# Building a minibinder against FliL: an oily strand edge beside a charged helix

The target is the flagellar protein FliL from Alteromonadaceae, a family of marine bacteria. The site poses a mixed chemical problem. One side is made of strands, with Val42, Tyr55, Val56 and Leu135 offering greasy and aromatic surface among polar neighbours such as Thr43 and Asn44. The other side is a helix carrying Met77, Pro78, Arg81, Ile85 and Glu86, with Pro39 in a loop nearby. A binder has to cover the oily parts without leaving the polar and charged groups unsatisfied.

No laboratory measurements went into this: the structures and the binding outcomes are all computational predictions.

Target sequence: MLKGFLLVSVAVWLLATPELGHAQDEATRPTYAYVGLEPDIVTNYAGDNSNKLGYVRVTIEMMVADPSKILSIEHHMPLLRATAIEVFGAQPEDKIRSLTGREDIRRLLLQKFKDIMKRETGEDVIENIIFTKYLRQGG

Starting binder, 89 residues: GEQEREEIRGFRDAFTIQYDRAVSKGALPLAVRTALSMAVFAAQFEPSLEAVASLYGLLERVSGVRDPLARRRLAEARRVVDRMERALQ

This is the structural model for those sequences.
């Protein structure tokens, strides 16, 4: 009789614990927001000679860990956009054309965006950026 | 081909949107930089007297810019449009 009560009690505890723990873990996961640097940015960049220009059109998405900071990012959007245009416009063609060069540009731009937001707001609010569209013409 | 023409139109439209947004936000140095890019793009891919007229209008709209670099870019953009006009005539 006493052993039967113990087995029932253990089974109830086993049924209740794993599923609740998994639901708790998902509820506490960070939910990132994505803020588009829209519309697309577009600029020429330096080609191999002065008579032949290349052009790039890029869609940039910013990953933000704290959604309450989205309004602050939107407030500084003109500065972030101007920075992106100047960064891409200063790149040599071989960086614009290559996957490694694209990653170098992404990291450079991410750091500049972090620095801008830190300077303007006192906080580092942008976690990451991605390029969701990357089109070239000319060059 | 039609695909290349569609891609060129896509870039032209993106430049136009970027220019209009820069003007609406009062970001005149950016508007001038974009207009210069538009001028060189049109000269390369879509030269026409219609483009010349449109580009002169864009450059006049931002002619009040005070930033020294932007003023140099504005002058360069005018030279590009002038050269395109002469080549078409």
């Amino acid at each position: 009789m006493l052993k039967g009560f113990l087995l029932v009690s253990v089974a109830v505890w086993l049924l209740a614990t794993p599923e609740l723990g998994h639901a708790q873990d998902e509820a506490t996961r960070p939910t990132y927001a994505y803020v588009g640097l829209e519309p697309d940015i577009v600029t020429n960049y330096a080609g191999d000679n002065s008579n032949k220009l290349g052009y790039v059109r890029v869609t940039i998405e910013m990953m933000v860990a704290d959604p309450s900071k989205i309004l602050s990012i939107e407030h500084h959007m003109p500065l972030l956009r101007a920075t992106a245009i100047e960064v891409f416009g200063a790149q040599p063609e071989d960086k614009i054309r290559s996957l490694t060069g694209r990653e170098d540009i992404r990291r450079l731009l991410l750091q500049k965006f972090k620095d801008i937001m830190k300077r303007e707001t006192g906080e580092d609010v942008i976690e990451n950026i991605i390029f969701t569209k990357y089109l070239r013409q000319g060059g | 081909g039609e695909q290349e023409r569609e891609e060129i139109r896509g870039f032209r439209d993106a430049f136009t949107i970027q220019y209009d947004r820069a003007v609406s936000k009062g970001a005149l140095p950016l508007a001038v930089r974009t207009a210069l890019s538009m001028a060189v793009f049109a000269a390369q891919f879509e030269p026409s007297l219609e483009a010349v007229a449109s580009l002169y209008g864009l450059l006049e709209r931002v002619s009040g810019v005070r930033d020294p670099l932007a003023r140099r870019r504005l002058a360069e953009a005018r030279r590009v449009v002038d050269r395109m006009e002469r080549a078409l005539q």

In the starting model, helices 1 and 2 of the binder did most of the work. Phe11 and Phe15 on helix 1 lay against the strands, while Arg33 and Ser37 on helix 2 made hydrogen bonds to Thr43 and Asn44. Each round below changed the baseline, meaning the best design so far.

## Round 1: arginine 21 to tryptophan

This mutation was far superior by the score, and it became the new baseline. Binder residue 21 is on helix 1. The arginine had touched the target's Pro39 but sat close to Arg81, a like charge. The tryptophan kept Pro39 and added contacts with Met77, Pro78 and Arg81. Swapping a repelled charge for a broad aromatic surface probably explains much of the gain.

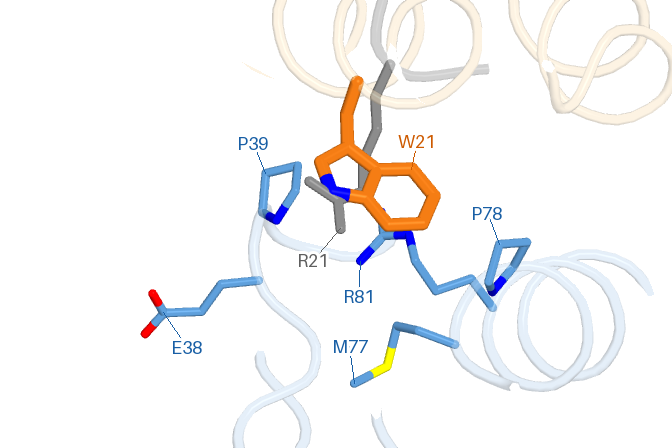
Close-up of arginine 21 (gray) changed to tryptophan (orange), with the target's Glu38, Pro39, Met77, Pro78 and Arg81 in blue. These views use one predicted model apiece and draw its polar contacts as dashes; some don't hold up in repeat predictions, and the text doesn't count them.

## Round 2: arginine 33 to leucine

The leucine version was a poorer predicted binder, so the baseline stayed as it was. On helix 2, Arg33 had hydrogen-bonded to the target's Thr43 and Asn44 while resting against Ile85. Leucine held on to Ile85 but cannot form side-chain hydrogen bonds. The likely cost was leaving those two polar target residues without their partner.

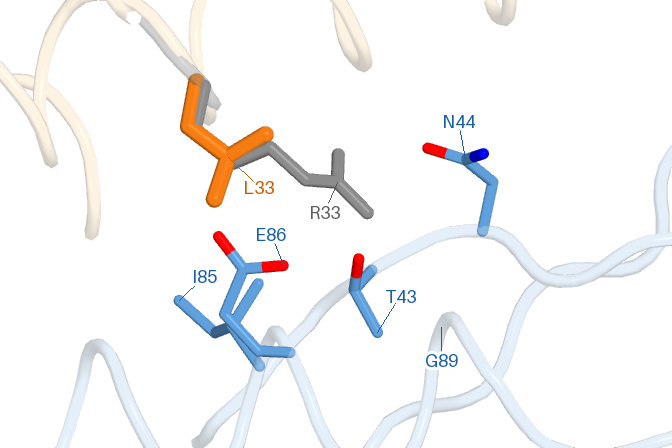
Close-up of arginine 33 changed to leucine, with the target's Thr43, Asn44, Ile85, Glu86 and Gly89.

## Round 3: phenylalanine 11 to tyrosine

Predicted affinity was lower with tyrosine, and the mutation was dropped. Phe11, on helix 1, lay in the middle of the strand surface, against Val42, Tyr55, Val56, Arg57, Leu135, Arg136 and Gln137 of the target. Tyrosine gained hydrogen bonds to the backbone of Leu135 and Gln137 but lost its packing against Leu135 and Arg136, and the binder's Phe45 lost touch with Gln137. It seems the added polar group did not repay the lost packing.

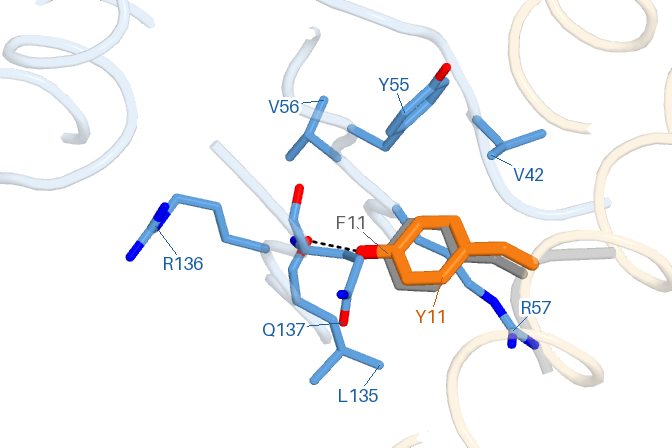
Close-up of phenylalanine 11 changed to tyrosine, with the target's Val42, Tyr55, Val56, Arg57, Leu135, Arg136 and Gln137.

## Round 4: alanine 14 to valine

By the model, the valine design was less likely to bind, and the baseline did not change. Ala14 is on helix 1, touching the target's Val42 and Arg57. Valine kept both and reached Asp40 as well. Elsewhere the contacts were reshuffled: Leu30 and Arg33 of the binder lost their packing on Ala82 and Ile85, while Gln18 picked up Ile85. Extra bulk may have disturbed the fit, but the contacts alone do not settle it.

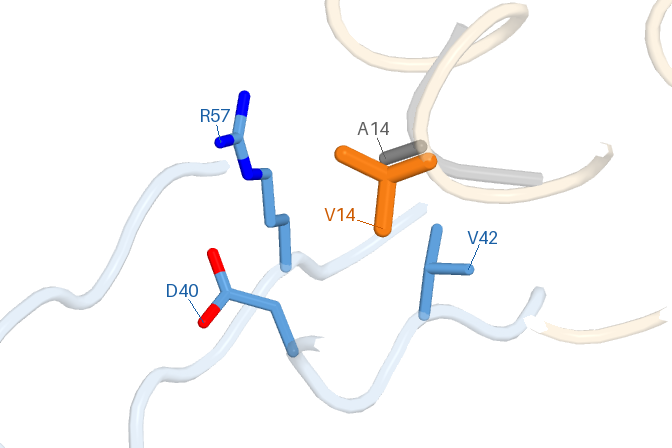
Close-up of alanine 14 changed to valine, with the target's Asp40, Val42 and Arg57.

## Round 5: isoleucine 17 to valine

This one made essentially no difference to the prediction, and the baseline was kept. Ile17 sits on helix 1 and touched only Pro39 of the target. Valine, slightly smaller but just as greasy, made the same contact, which fits the flat result.

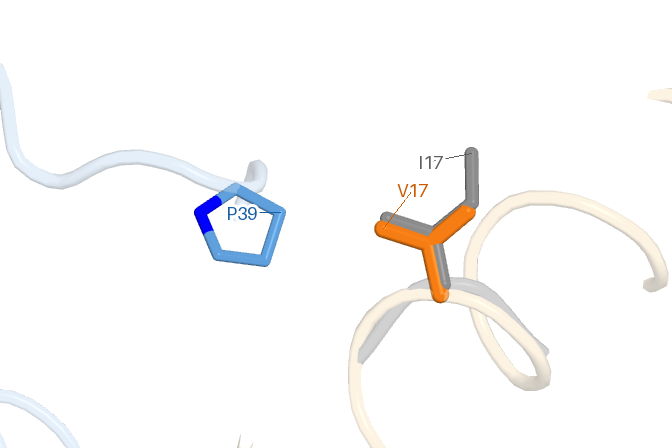
Close-up of isoleucine 17 changed to valine, with the target's Pro39.

## Round 6: glutamine 44 to glutamate

Predicted affinity was level with the baseline, which therefore stood. Gln44, on helix 2, hydrogen-bonded to the target's Tyr55, and glutamate did the same. Next to it, the binder's Val40 gained contacts with Tyr55, though without a visible benefit in the ranking. The negative charge was apparently tolerated here because the hydrogen bond survived.

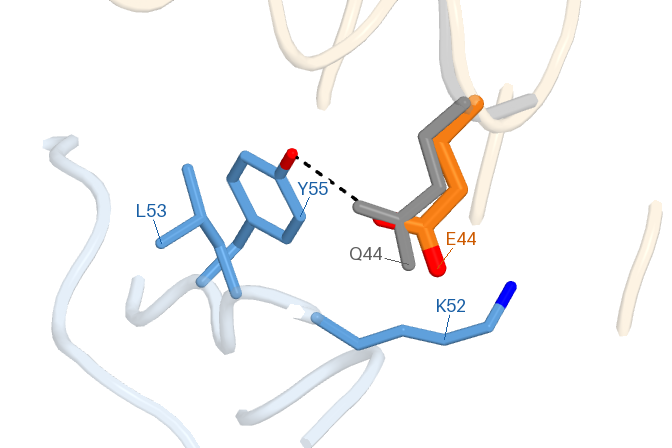
Close-up of glutamine 44 changed to glutamate, with the target's Lys52, Leu53 and Tyr55.

## Round 7: phenylalanine 15 to leucine

Leucine was inferior by the score and was not carried forward. Phe15, one helical turn along from Phe11, had covered the target's Val42, Thr43 and Tyr55. Leucine reached only Val42. Some hydrogen bonds around Ser37 and Gln44 of the binder rearranged too. The simplest inference is that the smaller, non-aromatic side chain left part of the strand surface uncovered.

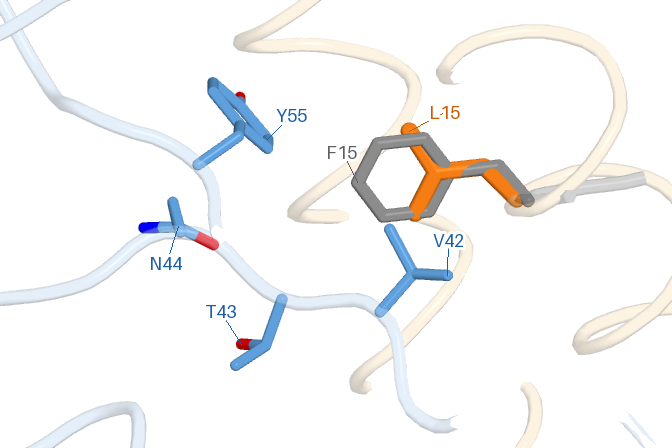
Close-up of phenylalanine 15 changed to leucine, with the target's Val42, Thr43, Asn44 and Tyr55.

## Round 8: glutamine 18 to asparagine

The asparagine design came out about equal, and the baseline remained in place. Gln18 on helix 1 had hydrogen-bonded to the backbone of the target's Val42 and to Arg81. The shorter asparagine kept Arg81 and traded the Val42 backbone for that of Asp40, still packing on Val42. One polar interaction seems to have stood in for the other.

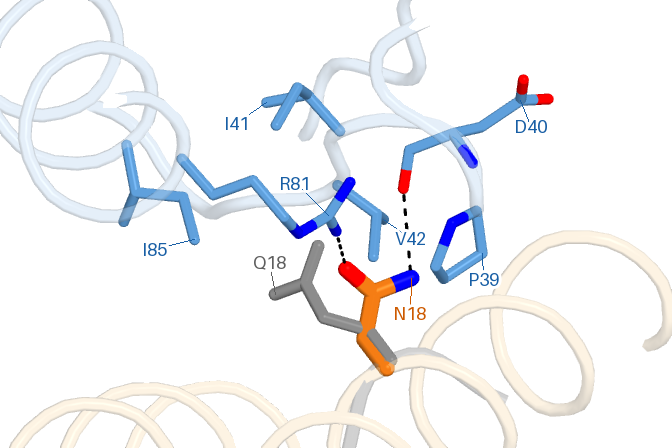
Close-up of glutamine 18 changed to asparagine, with the target's Pro39, Asp40, Ile41, Val42, Arg81 and Ile85.

## Round 9: valine 40 to tyrosine

Tyrosine gave a better predicted binder, and it joined tryptophan 21 in a new baseline. Residue 40 is on helix 2, where valine had touched only Leu53 of the target. Tyrosine covered Leu53 and Tyr55, and the backbone at position 40 now hydrogen-bonded to Tyr55. A larger aromatic side chain probably suits this strand surface better than a small aliphatic one.

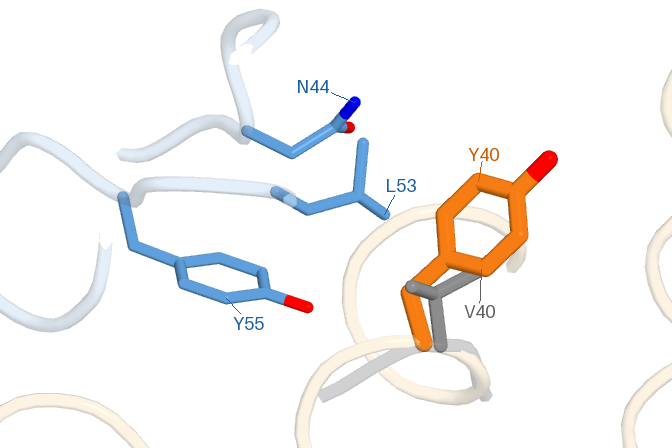
Close-up of valine 40 changed to tyrosine, with the target's Asn44, Leu53 and Tyr55.

## Round 10: serine 37 to arginine

The score fell sharply: this design was far less likely to bind, by the model, and the baseline held. Ser37, on helix 2, had made a hydrogen bond to the target's Asn44. With arginine, the model could not place the binder with confidence, so there are no new contacts worth interpreting. A long, charged side chain in place of a small one may simply not fit.

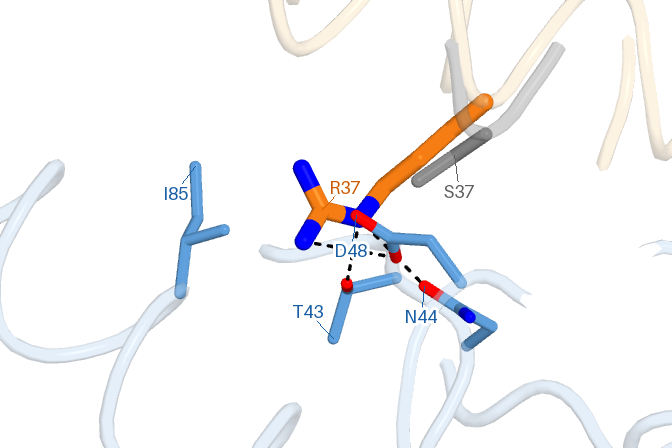
Close-up of serine 37 changed to arginine, with the target's Thr43, Asn44, Asp48 and Ile85.

## Round 11: phenylalanine 15 to isoleucine

Predicted affinity was again lower at this position, and phenylalanine stayed in the baseline. Isoleucine, like leucine earlier, kept Val42 of the target but lost Thr43 and Tyr55. The neighbouring Phe11, Ala14 and Gln18 of the binder also lost their packing on Val42. With both aliphatic replacements falling short, the aromatic ring looks like the feature that matters.

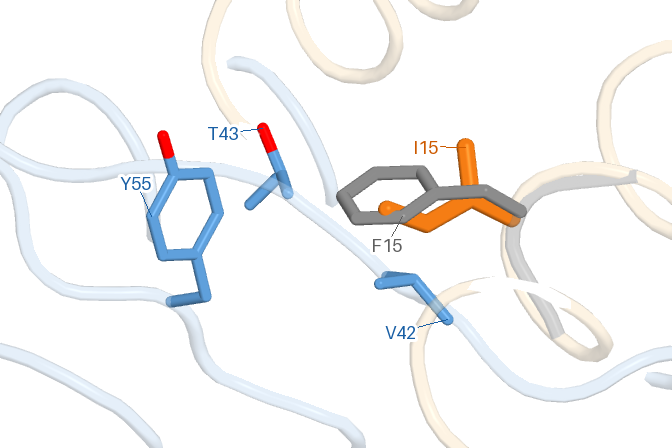
Close-up of phenylalanine 15 changed to isoleucine, with the target's Val42, Thr43 and Tyr55.

## Round 12: tyrosine 40 to phenylalanine

Removing the hydroxyl left the ranking practically unchanged, so tyrosine was retained. Phenylalanine made the same contacts with the target's Leu53 and Tyr55, and the hydrogen bond to Tyr55 persisted because it comes from the binder's backbone. That suggests the ring, not the hydroxyl, is what counts at position 40.

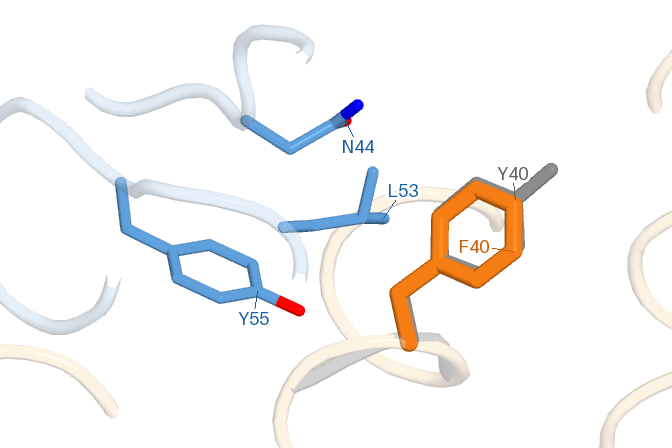
Close-up of tyrosine 40 changed to phenylalanine, with the target's Asn44, Leu53 and Tyr55.

## Round 13: phenylalanine 45 to leucine

The leucine design was neither better nor worse to any meaningful degree, and the baseline stood. Phe45 on helix 2 had touched the target's Tyr55 and Gln137. Leucine kept Tyr55 and gave up Gln137, while Gln44 of the binder gained packing on Tyr55. Greasy contact with Tyr55 appears to be enough here, with or without a ring.

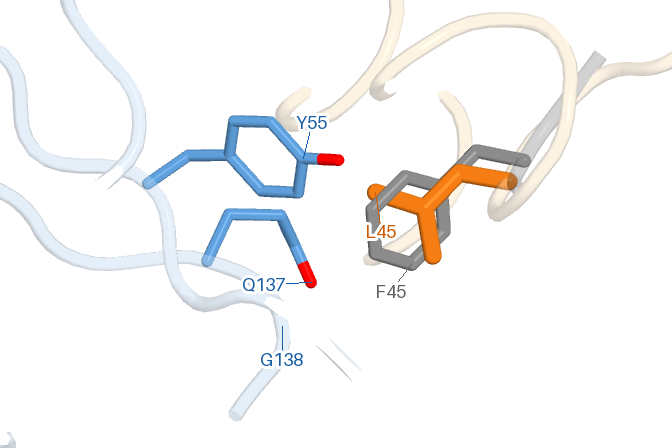
Close-up of phenylalanine 45 changed to leucine, with the target's Tyr55, Gln137 and Gly138.

## Round 14: tryptophan 21 to tyrosine

Tyrosine matched the baseline closely in the ranking, and tryptophan was kept. The smaller ring held Pro39 and Arg81 of the target but let go of Met77 and Pro78. Those two contacts therefore do not seem essential to the prediction. An uncharged aromatic at position 21 may be what is needed, more than tryptophan itself.

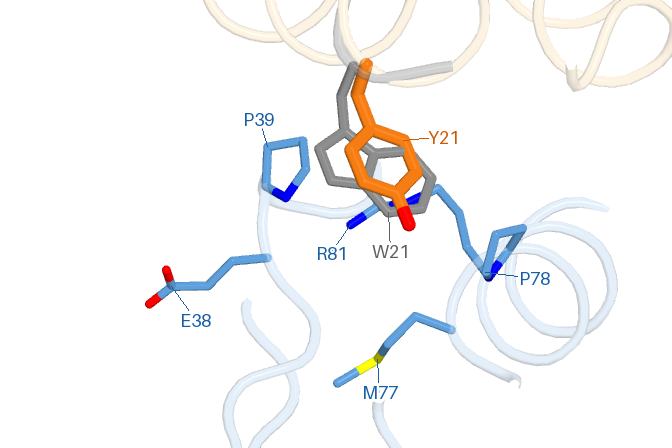
Close-up of tryptophan 21 changed to tyrosine, with the target's Glu38, Pro39, Met77, Pro78 and Arg81.

## Round 15: alanine 27 to glutamine

Nothing much moved in the prediction, and the baseline was unaltered. Ala27 lies in a binder loop, with only a glancing contact to the target's Pro78. Glutamine packed against that proline more fully, yet it was not rewarded, perhaps because this is the margin of the interface.

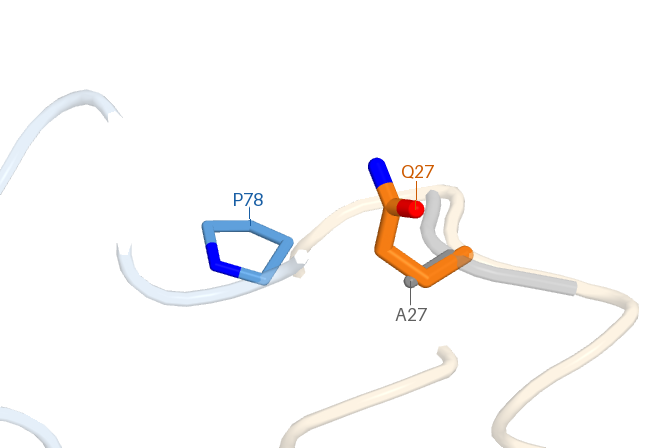
Close-up of alanine 27 changed to glutamine, with the target's Pro78.

## Round 16: serine 37 to glutamine

This was a far poorer predicted binder, and serine remained. Taken alone, glutamine looked productive: it hydrogen-bonded to and packed on the target's Thr43 and Asn44. However, the binder's Arg33 lost its own hydrogen bonds to those same residues, and the backbone of Tyr40 lost its bond to Tyr55. The larger side chain probably displaced good neighbours rather than adding to them.

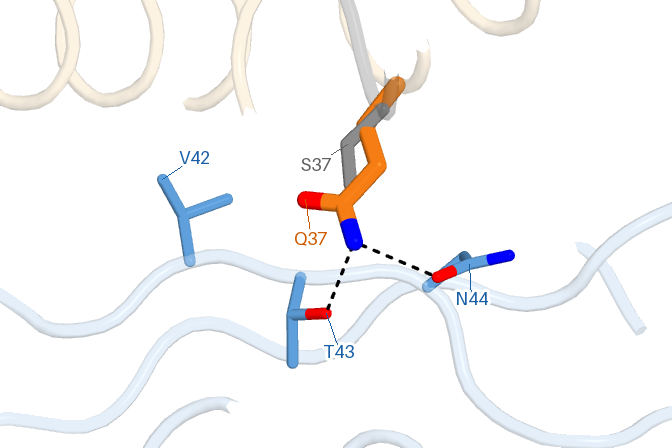
Close-up of serine 37 changed to glutamine, with the target's Val42, Thr43 and Asn44.

## Round 17: glutamate 4 to glutamine

The two versions were nearly indistinguishable by the score, and the baseline was kept. Residue 4, on helix 1, grazed the target's Gln137 before and after. Removing a negative charge where there is so little contact would be expected to matter little.

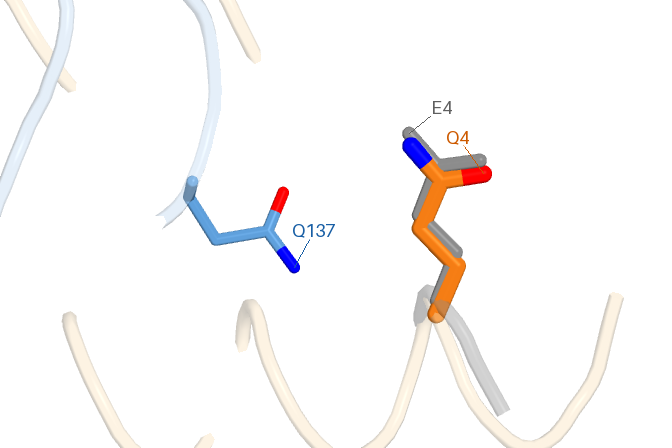
Close-up of glutamate 4 changed to glutamine, with the target's Gln137.

## Round 18: lysine 25 to asparagine

Asparagine performed on a par with the baseline, which was not replaced. Lys25, on helix 1, only brushed Pro78 of the target, and so did asparagine. Losing the positive charge and some length had no clear effect, in line with a peripheral position.

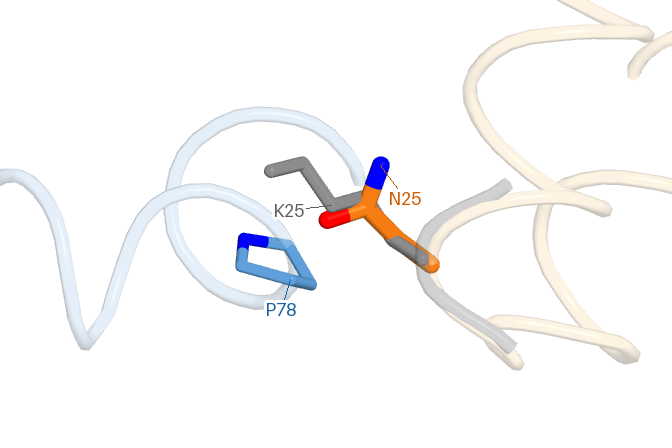
Close-up of lysine 25 changed to asparagine, with the target's Pro78.

## The resulting design

The best design carries tryptophan at 21 and tyrosine at 40, and is far superior to the starting binder by the score. Its modelled interface is confident.

Final binder: GEQEREEIRGFRDAFTIQYDWAVSKGALPLAVRTALSMAYFAAQFEPSLEAVASLYGLLERVSGVRDPLARRRLAEARRVVDRMERALQ

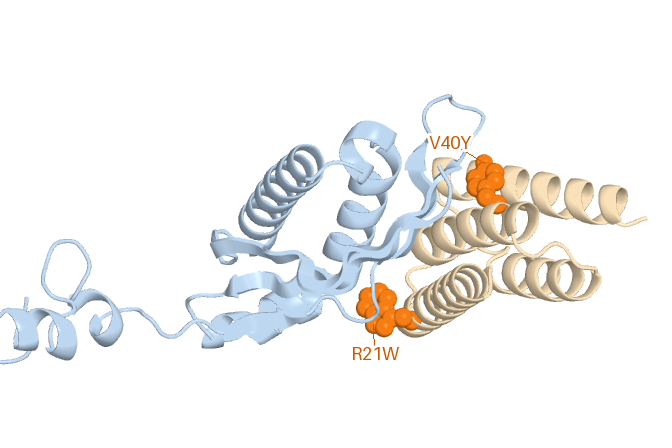
The whole final complex, with the target in pale blue, the binder in pale orange and the side chains that differ from the start as orange spheres.

## What this target wants from a binder

The predictions favor aromatic side chains over the strands. Phenylalanine at 11 did better than tyrosine, and phenylalanine at 15 did better than leucine or isoleucine. At 40, tyrosine improved on valine, and phenylalanine served equally well. Position 45 was less demanding, since leucine matched phenylalanine there.

Near the target's Pro39 and Arg81, they favor an uncharged aromatic at 21. Tryptophan replaced arginine with a large gain, and tyrosine then matched it. A positive charge beside Arg81 is best avoided.

For Thr43 and Asn44, the favored arrangement is arginine at 33 with a small serine at 37. Leucine at 33 lost the hydrogen bonds, and both larger residues tried at 37 were heavily penalized. Alanine at 14 is also worth keeping small, though the reason is less clear.

Positions 17, 18 and 44 accepted close relatives of their original residues, and the edge positions 4, 25 and 27 hardly responded to change. The broader lesson is to judge a mutation by what its neighbours keep as well as by what it gains: glutamine 37 made more contacts of its own and still ranked far lower.